The target was coenzyme PQQ synthesis protein D (PqqD) from Actinomycetes.

Target sequence: MILALADGVSFRQTNTGLVMLFNRVSGIMYELNETAAEIAKIVADGATRLDELVDRMCVAFDGDSALIGEDTRRFVSDFIKLGIVTAREGED

Starting nanobody, numbered sequentially along the chain: EVKLVESGGGLVQPGGSLRLSCAASGSILIFWAIGWYRQTPGKQRDLVADILPNGILRYGDSVKGRFTISRDNTKNTVYLQMNSLKPEDTAVYYCYGLDFDDREYWGQGTQVTVSS

Here is the predicted structure of the unmutated complex.
């Protein structure tokens, strides 16, 4: 599964460090917590495999890798449902 | 069957503030999305704000920076703090929930009127 930001979605960060996504087609702003913000940052930098994203999240955050992985997959599922991330089948 | 009941609407002057409450008759954790839509006569209901899984918040473009959504899971209640109110915020505000089976739940609506 290869992930990218949907067309029309932009990554934004305030001067206080709050991370947001803005969908200019729908006009909806998404205010992200720390975990969602890191996922969005990684995917915004370029098309990203889901397993690579999980690995990078485990590097970025302290804690149980299985729990971080589960949370990462849940956030990705939510982002896809919201239409702010697109997914296509990869080679894995 | 979970029911959603709004309160806190009313008449307020431009620049003023209001706080809406939406009380659920059961756990709000059944909802994938829970929050607020608003409607003016003759128009479609528009997203105002809602709360998504894992603490992601959505805001409509016209209310960003002025409205804040929050929840209290122990009271099964969702709040909408509305600041810097404008006449164009005048509408019926509906509490709205979408559960994990994509079933929709609507409150009865509460009128908010911003006028001198």
């Amino acid at each position: 599964m290869i992930l990218a930001l949907a067309d029309g979605v932009s990554f934004r960060q305030t001067n206080t460090g709050l991370v947001m996504l803005f969908n200019r087609v729908s006009g909806i702003m998404y205010e992200l917590n720390e975990t969602a913000a890191e996922i969005a940052k990684i995917v915004a930098d370029g098309a990203t495999r889901l397993d690579e994203l999980v690995d990078r999240m485990c590097v970025a955050f302290d804690g149980d890798s299985a729990l971080i992985g589960e949370d990462t997959r849940r956030f990705v599922s939510d982002f896809i449902k919201l239409g702010i991330v697109t997914a296509r089948e990869g080679e894995d | 069957e979970v029911k959603l009941v709004e309160s806190g609407g009313g008449l307020v002057q431009p620049g003023g503030s209001l706080r809406l409450s939406c009380a659920a008759s059961g756990s709000i954790l059944i909802f994938w999305a829970i929050g607020w839509y608003r409607q003016t006569p003759g128009k479609q209901r528009d997203l105002v704000a809602d709360i998504l899984p894992n603490g992601i918040l959505r805001y409509g473009d016209s209310v960003k920076g002025r409205f804040t959504i929050s929840r209290d899971n122990t009271k099964n209640t969702v709040y909408l703090q509305m600041n810097s109110l404008k006449p164009e915020d005048t509408a019926v505000y509906y509490c709205y929930g979408l559960d994990f089976d994509d079933r929709e739940y609507w409150g009865q609506g509460t009128q908010v009127t911003v006028s001198s």

All structures and effects on binding were predicted rather than measured, and may be mistaken.

## Step 1: Arg58 to Phe

Changing binder Arg58 to Phe, in CDR2, was predicted to destabilize the complex relative to the starting design, which remained the running best. The arginine had lain against target Ile28, Tyr30 and Leu82. The variant could not be placed reliably, so its contacts were unknown. A rigid ring may have fitted this largely nonpolar patch less well than a long, flexible chain.

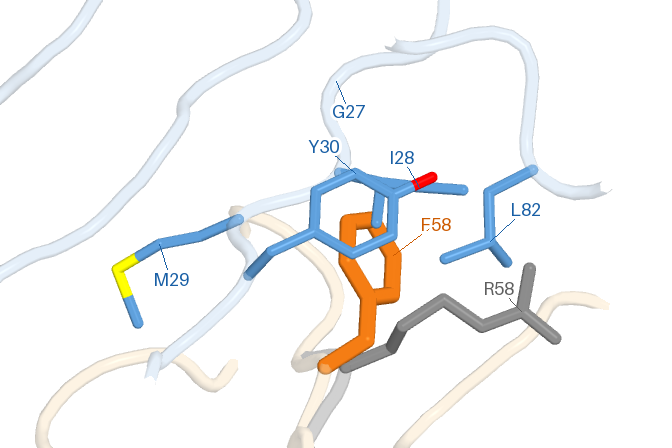
Binder Arg58 (gray) to Phe (orange), overlaid on the earlier pose, with target Gly27, Ile28, Met29, Tyr30 and Leu82 in blue. These views use one predicted model apiece and draw its polar contacts as dashes; the description keeps to bonds found in a majority of the models.

## Step 2: Leu57 to Phe and Tyr59 to Phe

Two CDR2 substitutions, Leu57 to Phe and Tyr59 to Phe, left the predicted stability about the same and were not kept. Both positions retained their backbone hydrogen bonds, 57 with target Glu31 and 59 with target Met29, as suits bonds that need no side-chain atoms. The packing shifted: position 57 no longer rested on Glu31, and position 59 touched Glu31 instead of Met29. The tyrosine hydroxyl appeared dispensable, at least in this pairing.

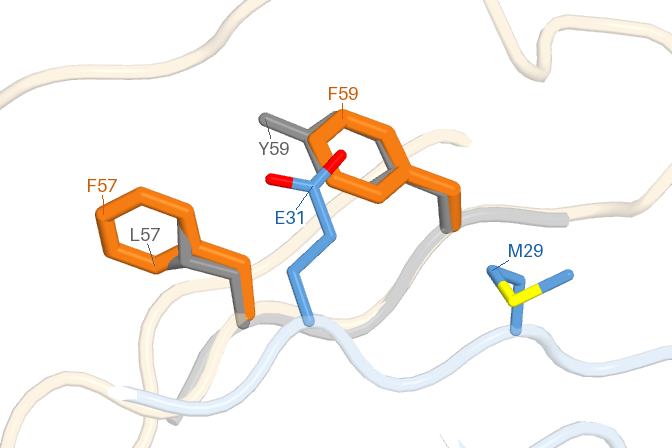
Binder Leu57 to Phe and Tyr59 to Phe, with target Met29 and Glu31.

## Step 3: Leu57 to Thr

With Leu57 to Thr, the nanobody was expected to be a weaker binder than the running best. Leucine had packed against target Glu31 while their backbones paired, but the variant had no dependable pose. Threonine is shorter and more polar, and may have covered less of the glutamate.

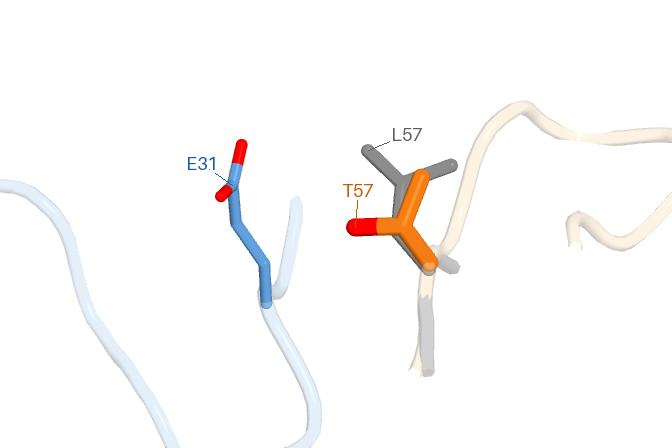
Binder Leu57 to Thr, overlaid on the earlier pose beside target Glu31.

## Step 4: Tyr59 to Val

The binder substitution Tyr59 to Val was predicted to destabilize the complex. The tyrosine had rested on target Met29, whereas the placement of the variant was uncertain. Aromatic rings pack well against methionine, and the small valine probably could not supply a comparable surface.

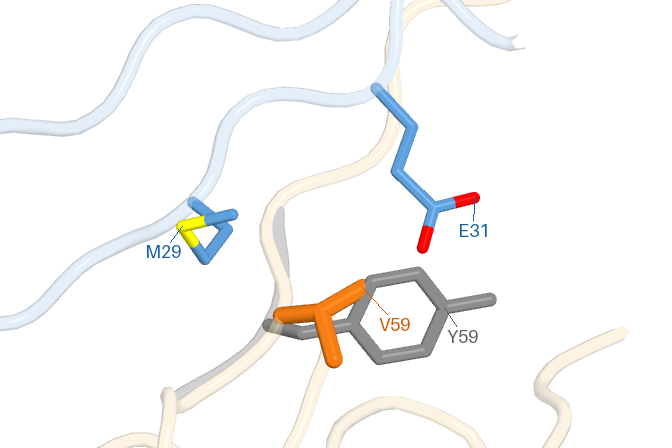
Binder Tyr59 to Val, with target Met29 and Glu31.

## Step 5: Tyr59 to Ser

Changing Tyr59 to Ser was also expected to give a weaker binder, and no reliable arrangement of the two proteins emerged. Serine kept a hydroxyl but lacked the ring that had met target Met29, which suggested that the ring was the useful part of the tyrosine.

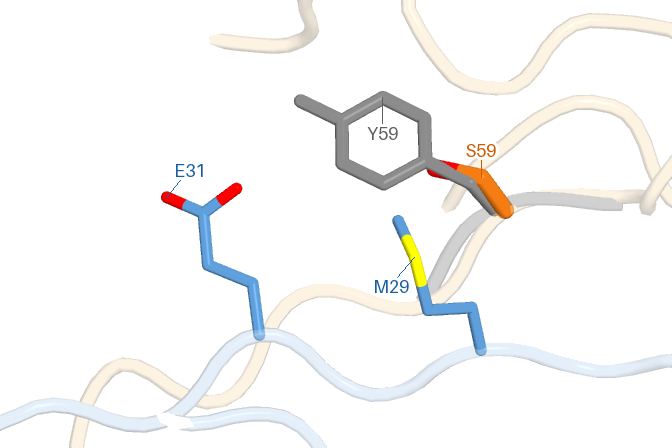
Binder Tyr59 to Ser, overlaid on the earlier pose beside target Met29 and Glu31.

## Step 6: Leu57 to Val

For binder Leu57 to Val, the prediction was a less stable complex. Whether the backbone bond to target Glu31 survived could not be determined. Valine is nonpolar but shaped like threonine, so short reach or branching next to the backbone would explain both results better than polarity.

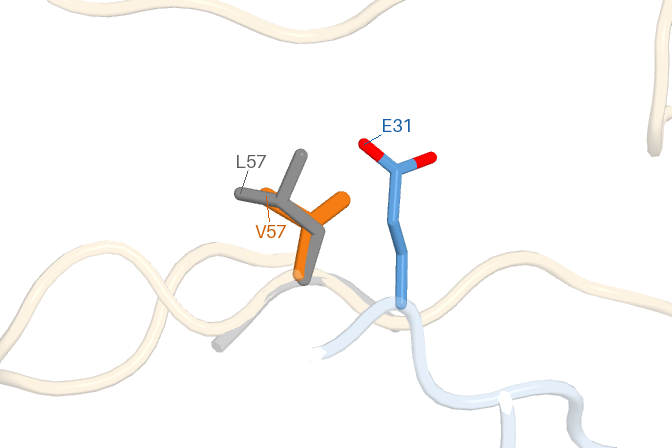
Binder Leu57 to Val, overlaid on the earlier pose beside target Glu31.

## Step 7: Tyr59 to Asn

The Tyr59 to Asn variant was expected to be a weaker binder. Its contacts were unresolved, but a small polar amide seemed a poor replacement for a ring against target Met29. Only phenylalanine, in a paired substitution, had been tolerated here, consistent with a preference for an aromatic side chain.

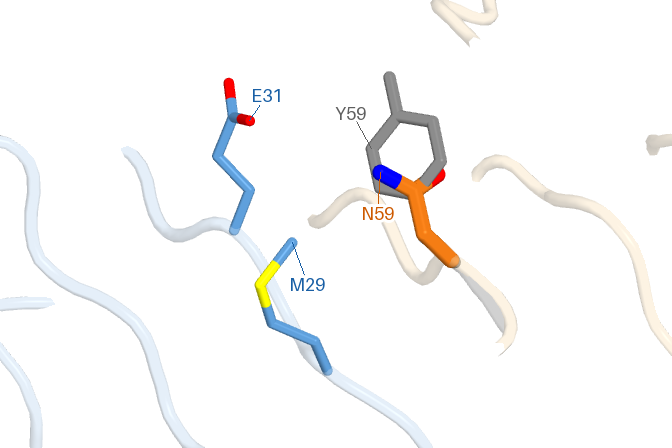
Binder Tyr59 to Asn, overlaid on the earlier pose beside target Met29 and Glu31.

## Step 8: Leu52 to Phe

Elsewhere in CDR2, Leu52 to Phe was predicted to destabilize the complex. The binder's leucine had made a nonpolar contact with Leu82 on a target helix, and the variant lacked a well-defined binding mode. Phenylalanine is also hydrophobic, so its larger, flatter shape was the likelier difficulty.

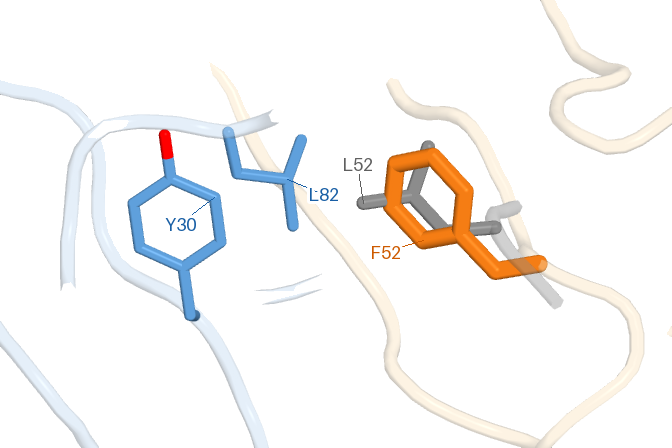
Binder Leu52 to Phe, with target Tyr30 and Leu82.

## Step 9: Leu52 to Trp

Changing Leu52 to Trp was likewise expected to yield a weaker binder. No trustworthy structure showed what became of the contact with target Leu82. Together with the phenylalanine result, this suggested that the space beside the helix suited leucine better than a bulky ring.

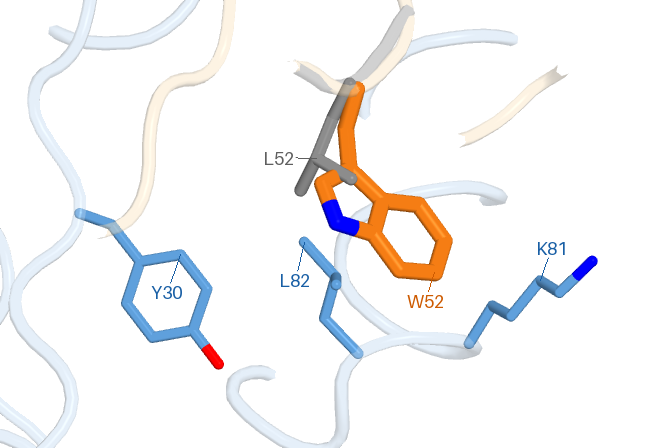
Binder Leu52 to Trp, overlaid on the earlier pose beside target Tyr30, Lys81 and Leu82.

## Step 10: Leu57 to Gly

Binder Leu57 to Gly was predicted to destabilize the complex, and the variant could not be positioned with confidence. Glycine can still form backbone hydrogen bonds, but it has no side chain to lay against target Glu31. Its flexibility may also have loosened the segment that paired with the target strand.

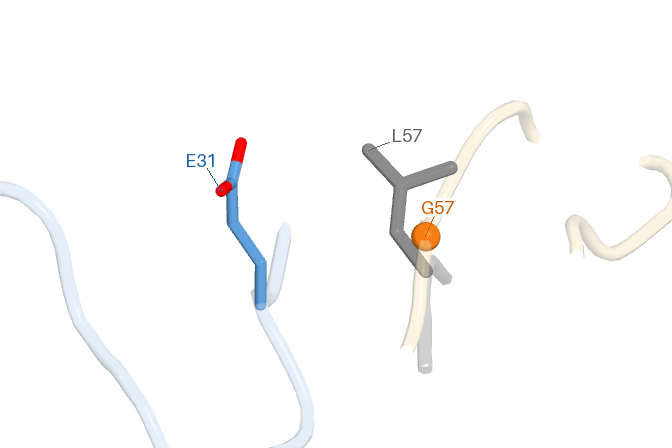
Binder Leu57 to Gly, overlaid on the earlier pose beside target Glu31.

## Step 11: Trp32 to Tyr and Asn54 to Tyr

A nanobody combining Trp32 to Tyr in CDR1 with Asn54 to Tyr in CDR2 was expected to be a weaker binder. Both original residues had hydrogen-bonded to target Asp78. Trp32 had also packed against target Lys81 and Leu82, while Asn54 had touched Phe75 and made a backbone hydrogen bond to Asn33. The tyrosines may have disturbed this network, but their contacts were uncertain and neither could be blamed separately.

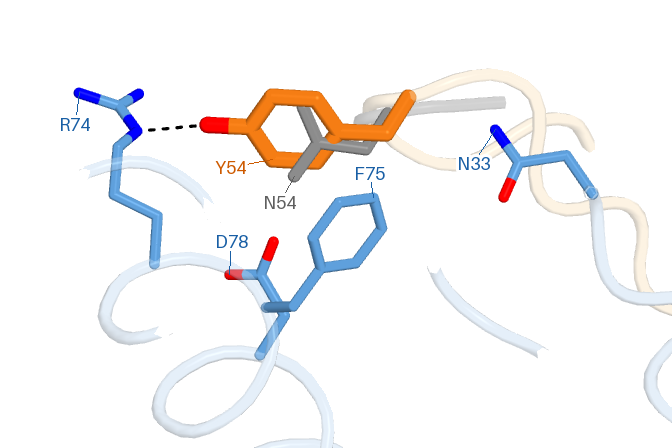
Binder Asn54 to Tyr, with target Asn33, Arg74, Phe75 and Asp78.

## Step 12: Ile56 to Val and Arg58 to Val

Together, Ile56 to Val and Arg58 to Val in CDR2 were predicted to destabilize the complex, leaving the starting design as the running best. Ile56 had sat in a hydrophobic pocket formed by target Leu32, Ala36, Phe75 and Phe79, and Arg58 had covered Ile28, Tyr30 and Leu82. Shortening both plausibly removed packing, although no reliable pose confirmed this and their effects were not separated.

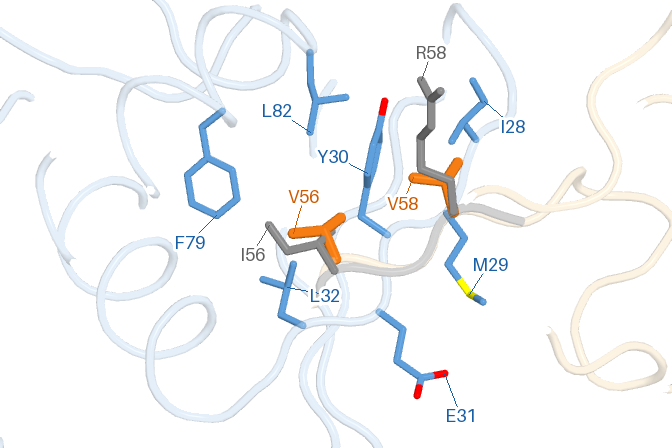
Binder Ile56 to Val and Arg58 to Val, overlaid on the earlier pose beside target Ile28 through Leu32, Phe79 and Leu82.

## Step 13: Leu57 to Lys

With Leu57 to Lys, the nanobody was expected to be a far stronger binder, and it became the running best. Lysine preserved both the backbone hydrogen bond and the packing with target Glu31, and added a salt bridge to the same residue. Its long hydrocarbon stem apparently did the work of leucine, as threonine, valine and glycine seemingly could not, while its positive tip met the carboxylate.

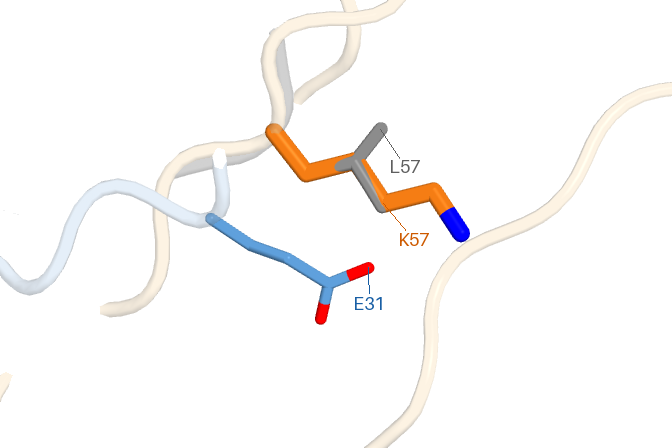
Binder Leu57 to Lys, with target Glu31.

## Step 14: Pro53 to Arg

The CDR2 substitution Pro53 to Arg was predicted to stabilize the complex further and was carried forward with Lys57. Proline had touched target Asp78 in the starting design, but in the Lys57 background neither proline nor arginine made a persistent contact with the target. The contacts therefore did not explain the gain.

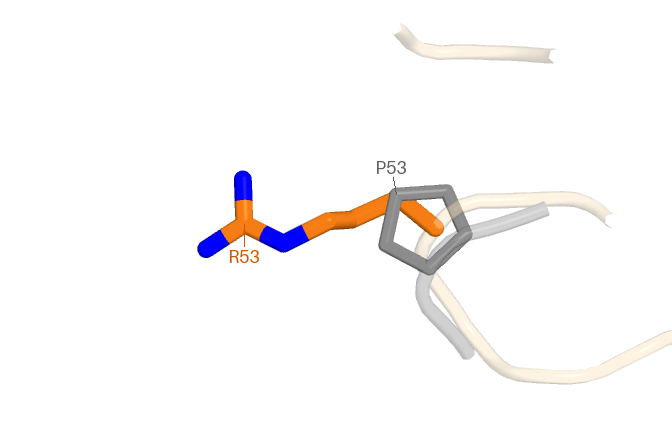
Binder Pro53 to Arg, with no target residue near enough to be drawn.

## Step 15: Ile56 to Tyr and Lys57 to Arg

Pairing binder Ile56 to Tyr with Lys57 to Arg was predicted to destabilize the complex greatly, and neither was kept. In the running best, Ile56 had contacted target Tyr30, Leu32, Ala36, Phe75 and Phe79. Lys57 had retained its backbone bond and packing with Glu31, though the salt bridge was absent from that model. The variant had no credible placement. Since arginine preserved the charge, crowding of the pocket by tyrosine seemed the more plausible cause, but neither substitution was tested alone.

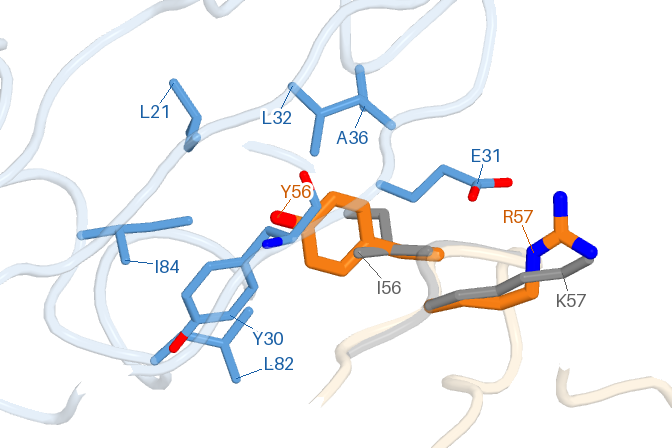
Binder Ile56 to Tyr and Lys57 to Arg, overlaid on the earlier pose beside target Leu21, Tyr30, Glu31, Leu32, Ala36, Leu82 and Ile84.

## Step 16: Leu98 to Glu

In CDR3, Leu98 to Glu left the expected binding strength essentially unchanged, and the running best stood. Neither side chain held a consistent contact with the target. Elsewhere, binder Lys57 regained its salt bridge to Glu31, while binder Trp32 lost its hydrogen bond to Asp78 and binder Asp102 its salt bridge to Lys81. These changes may have offset one another.

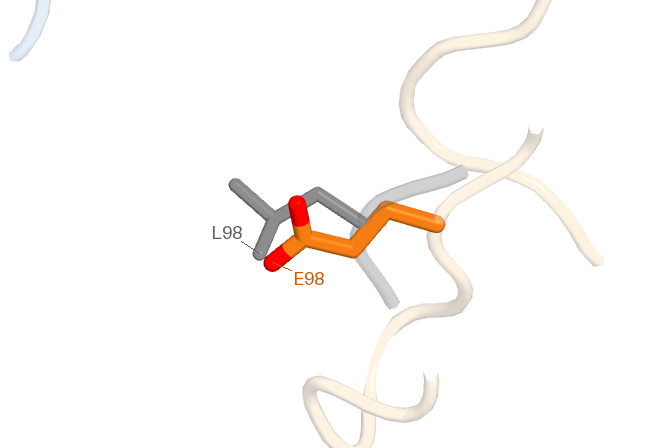
Binder Leu98 to Glu, with no target residue near enough to be drawn.

## Step 17: Trp32 to Phe and Leu98 to Glu

Combining binder Trp32 to Phe with Leu98 to Glu was predicted to stabilize the complex, and both were kept. Phe32 lacked tryptophan's hydrogen bond to target Asp78 but still packed against Asp78, Lys81 and Leu82. Glu98 now formed a salt bridge with target Lys81, and the bridge from binder Lys57 to Glu31 returned. Because Glu98 alone had made little difference, the smaller ring may have given it access to the lysine. Phe32 was never tested alone, so it remained unclear whether the gain required both.

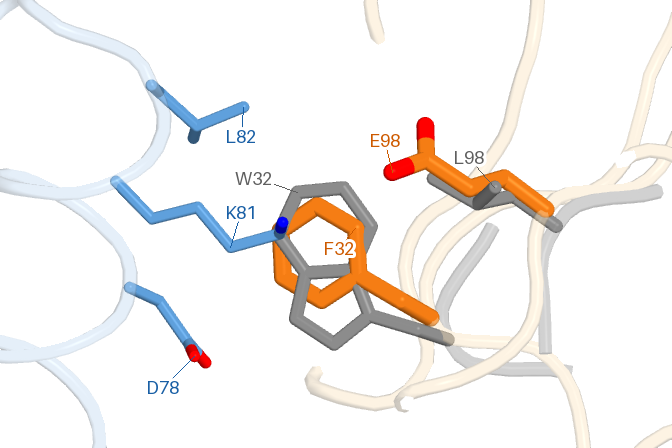
Binder Trp32 to Phe and Leu98 to Glu, with target Asp78, Lys81 and Leu82.

## Final design

The best design carried Trp32 to Phe, Pro53 to Arg, Leu57 to Lys and Leu98 to Glu, and was expected to be a far stronger binder than the starting nanobody. Its interface was modelled with confidence, although it placed binder Lys64 near the like charge of target Arg12.

Final sequence: EVKLVESGGGLVQPGGSLRLSCAASGSILIFFAIGWYRQTPGKQRDLVADILRNGIKRYGDSVKGRFTISRDNTKNTVYLQMNSLKPEDTAVYYCYGEDFDDREYWGQGTQVTVSS

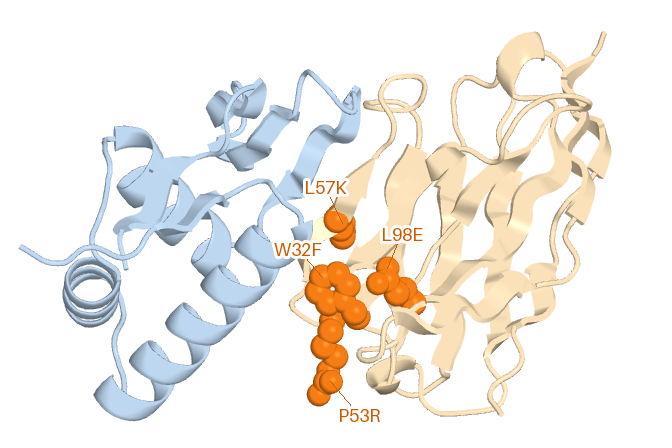
The whole final complex, with the target in pale blue, the binder in pale orange and the side chains that differ from the start as orange spheres.

## What the predictions favored

The predictions favored a binder that paired its backbone with a target strand, with binder positions 57, 59 and 61 bonded to Glu31, Met29 and Gly27, respectively. Lysine at 57, long enough to pack against Glu31 and opposite to it in charge, gave the largest predicted gain. Position 59 appeared to need an aromatic ring, and arginine was preferred at 58, over target Ile28 and Tyr30.

Toward the target helices, the favored binder had isoleucine at 56 in the hydrophobic pocket, leucine at 52 against Leu82 and asparagine at 54 bonded to Asp78, though positions 54 and 56 were varied only in pairs. Phenylalanine at 32 was favored together with glutamate at 98, which joined binder Asp102 in pairing with target Lys81. Arginine at 53 helped for no evident structural reason.

The predictions argued against short side chains at 57, small nonaromatic ones at 59, large rings at 52 and phenylalanine at 58. Less directly, they also argued against tyrosine at 54 and against shrinking or enlarging the isoleucine at 56.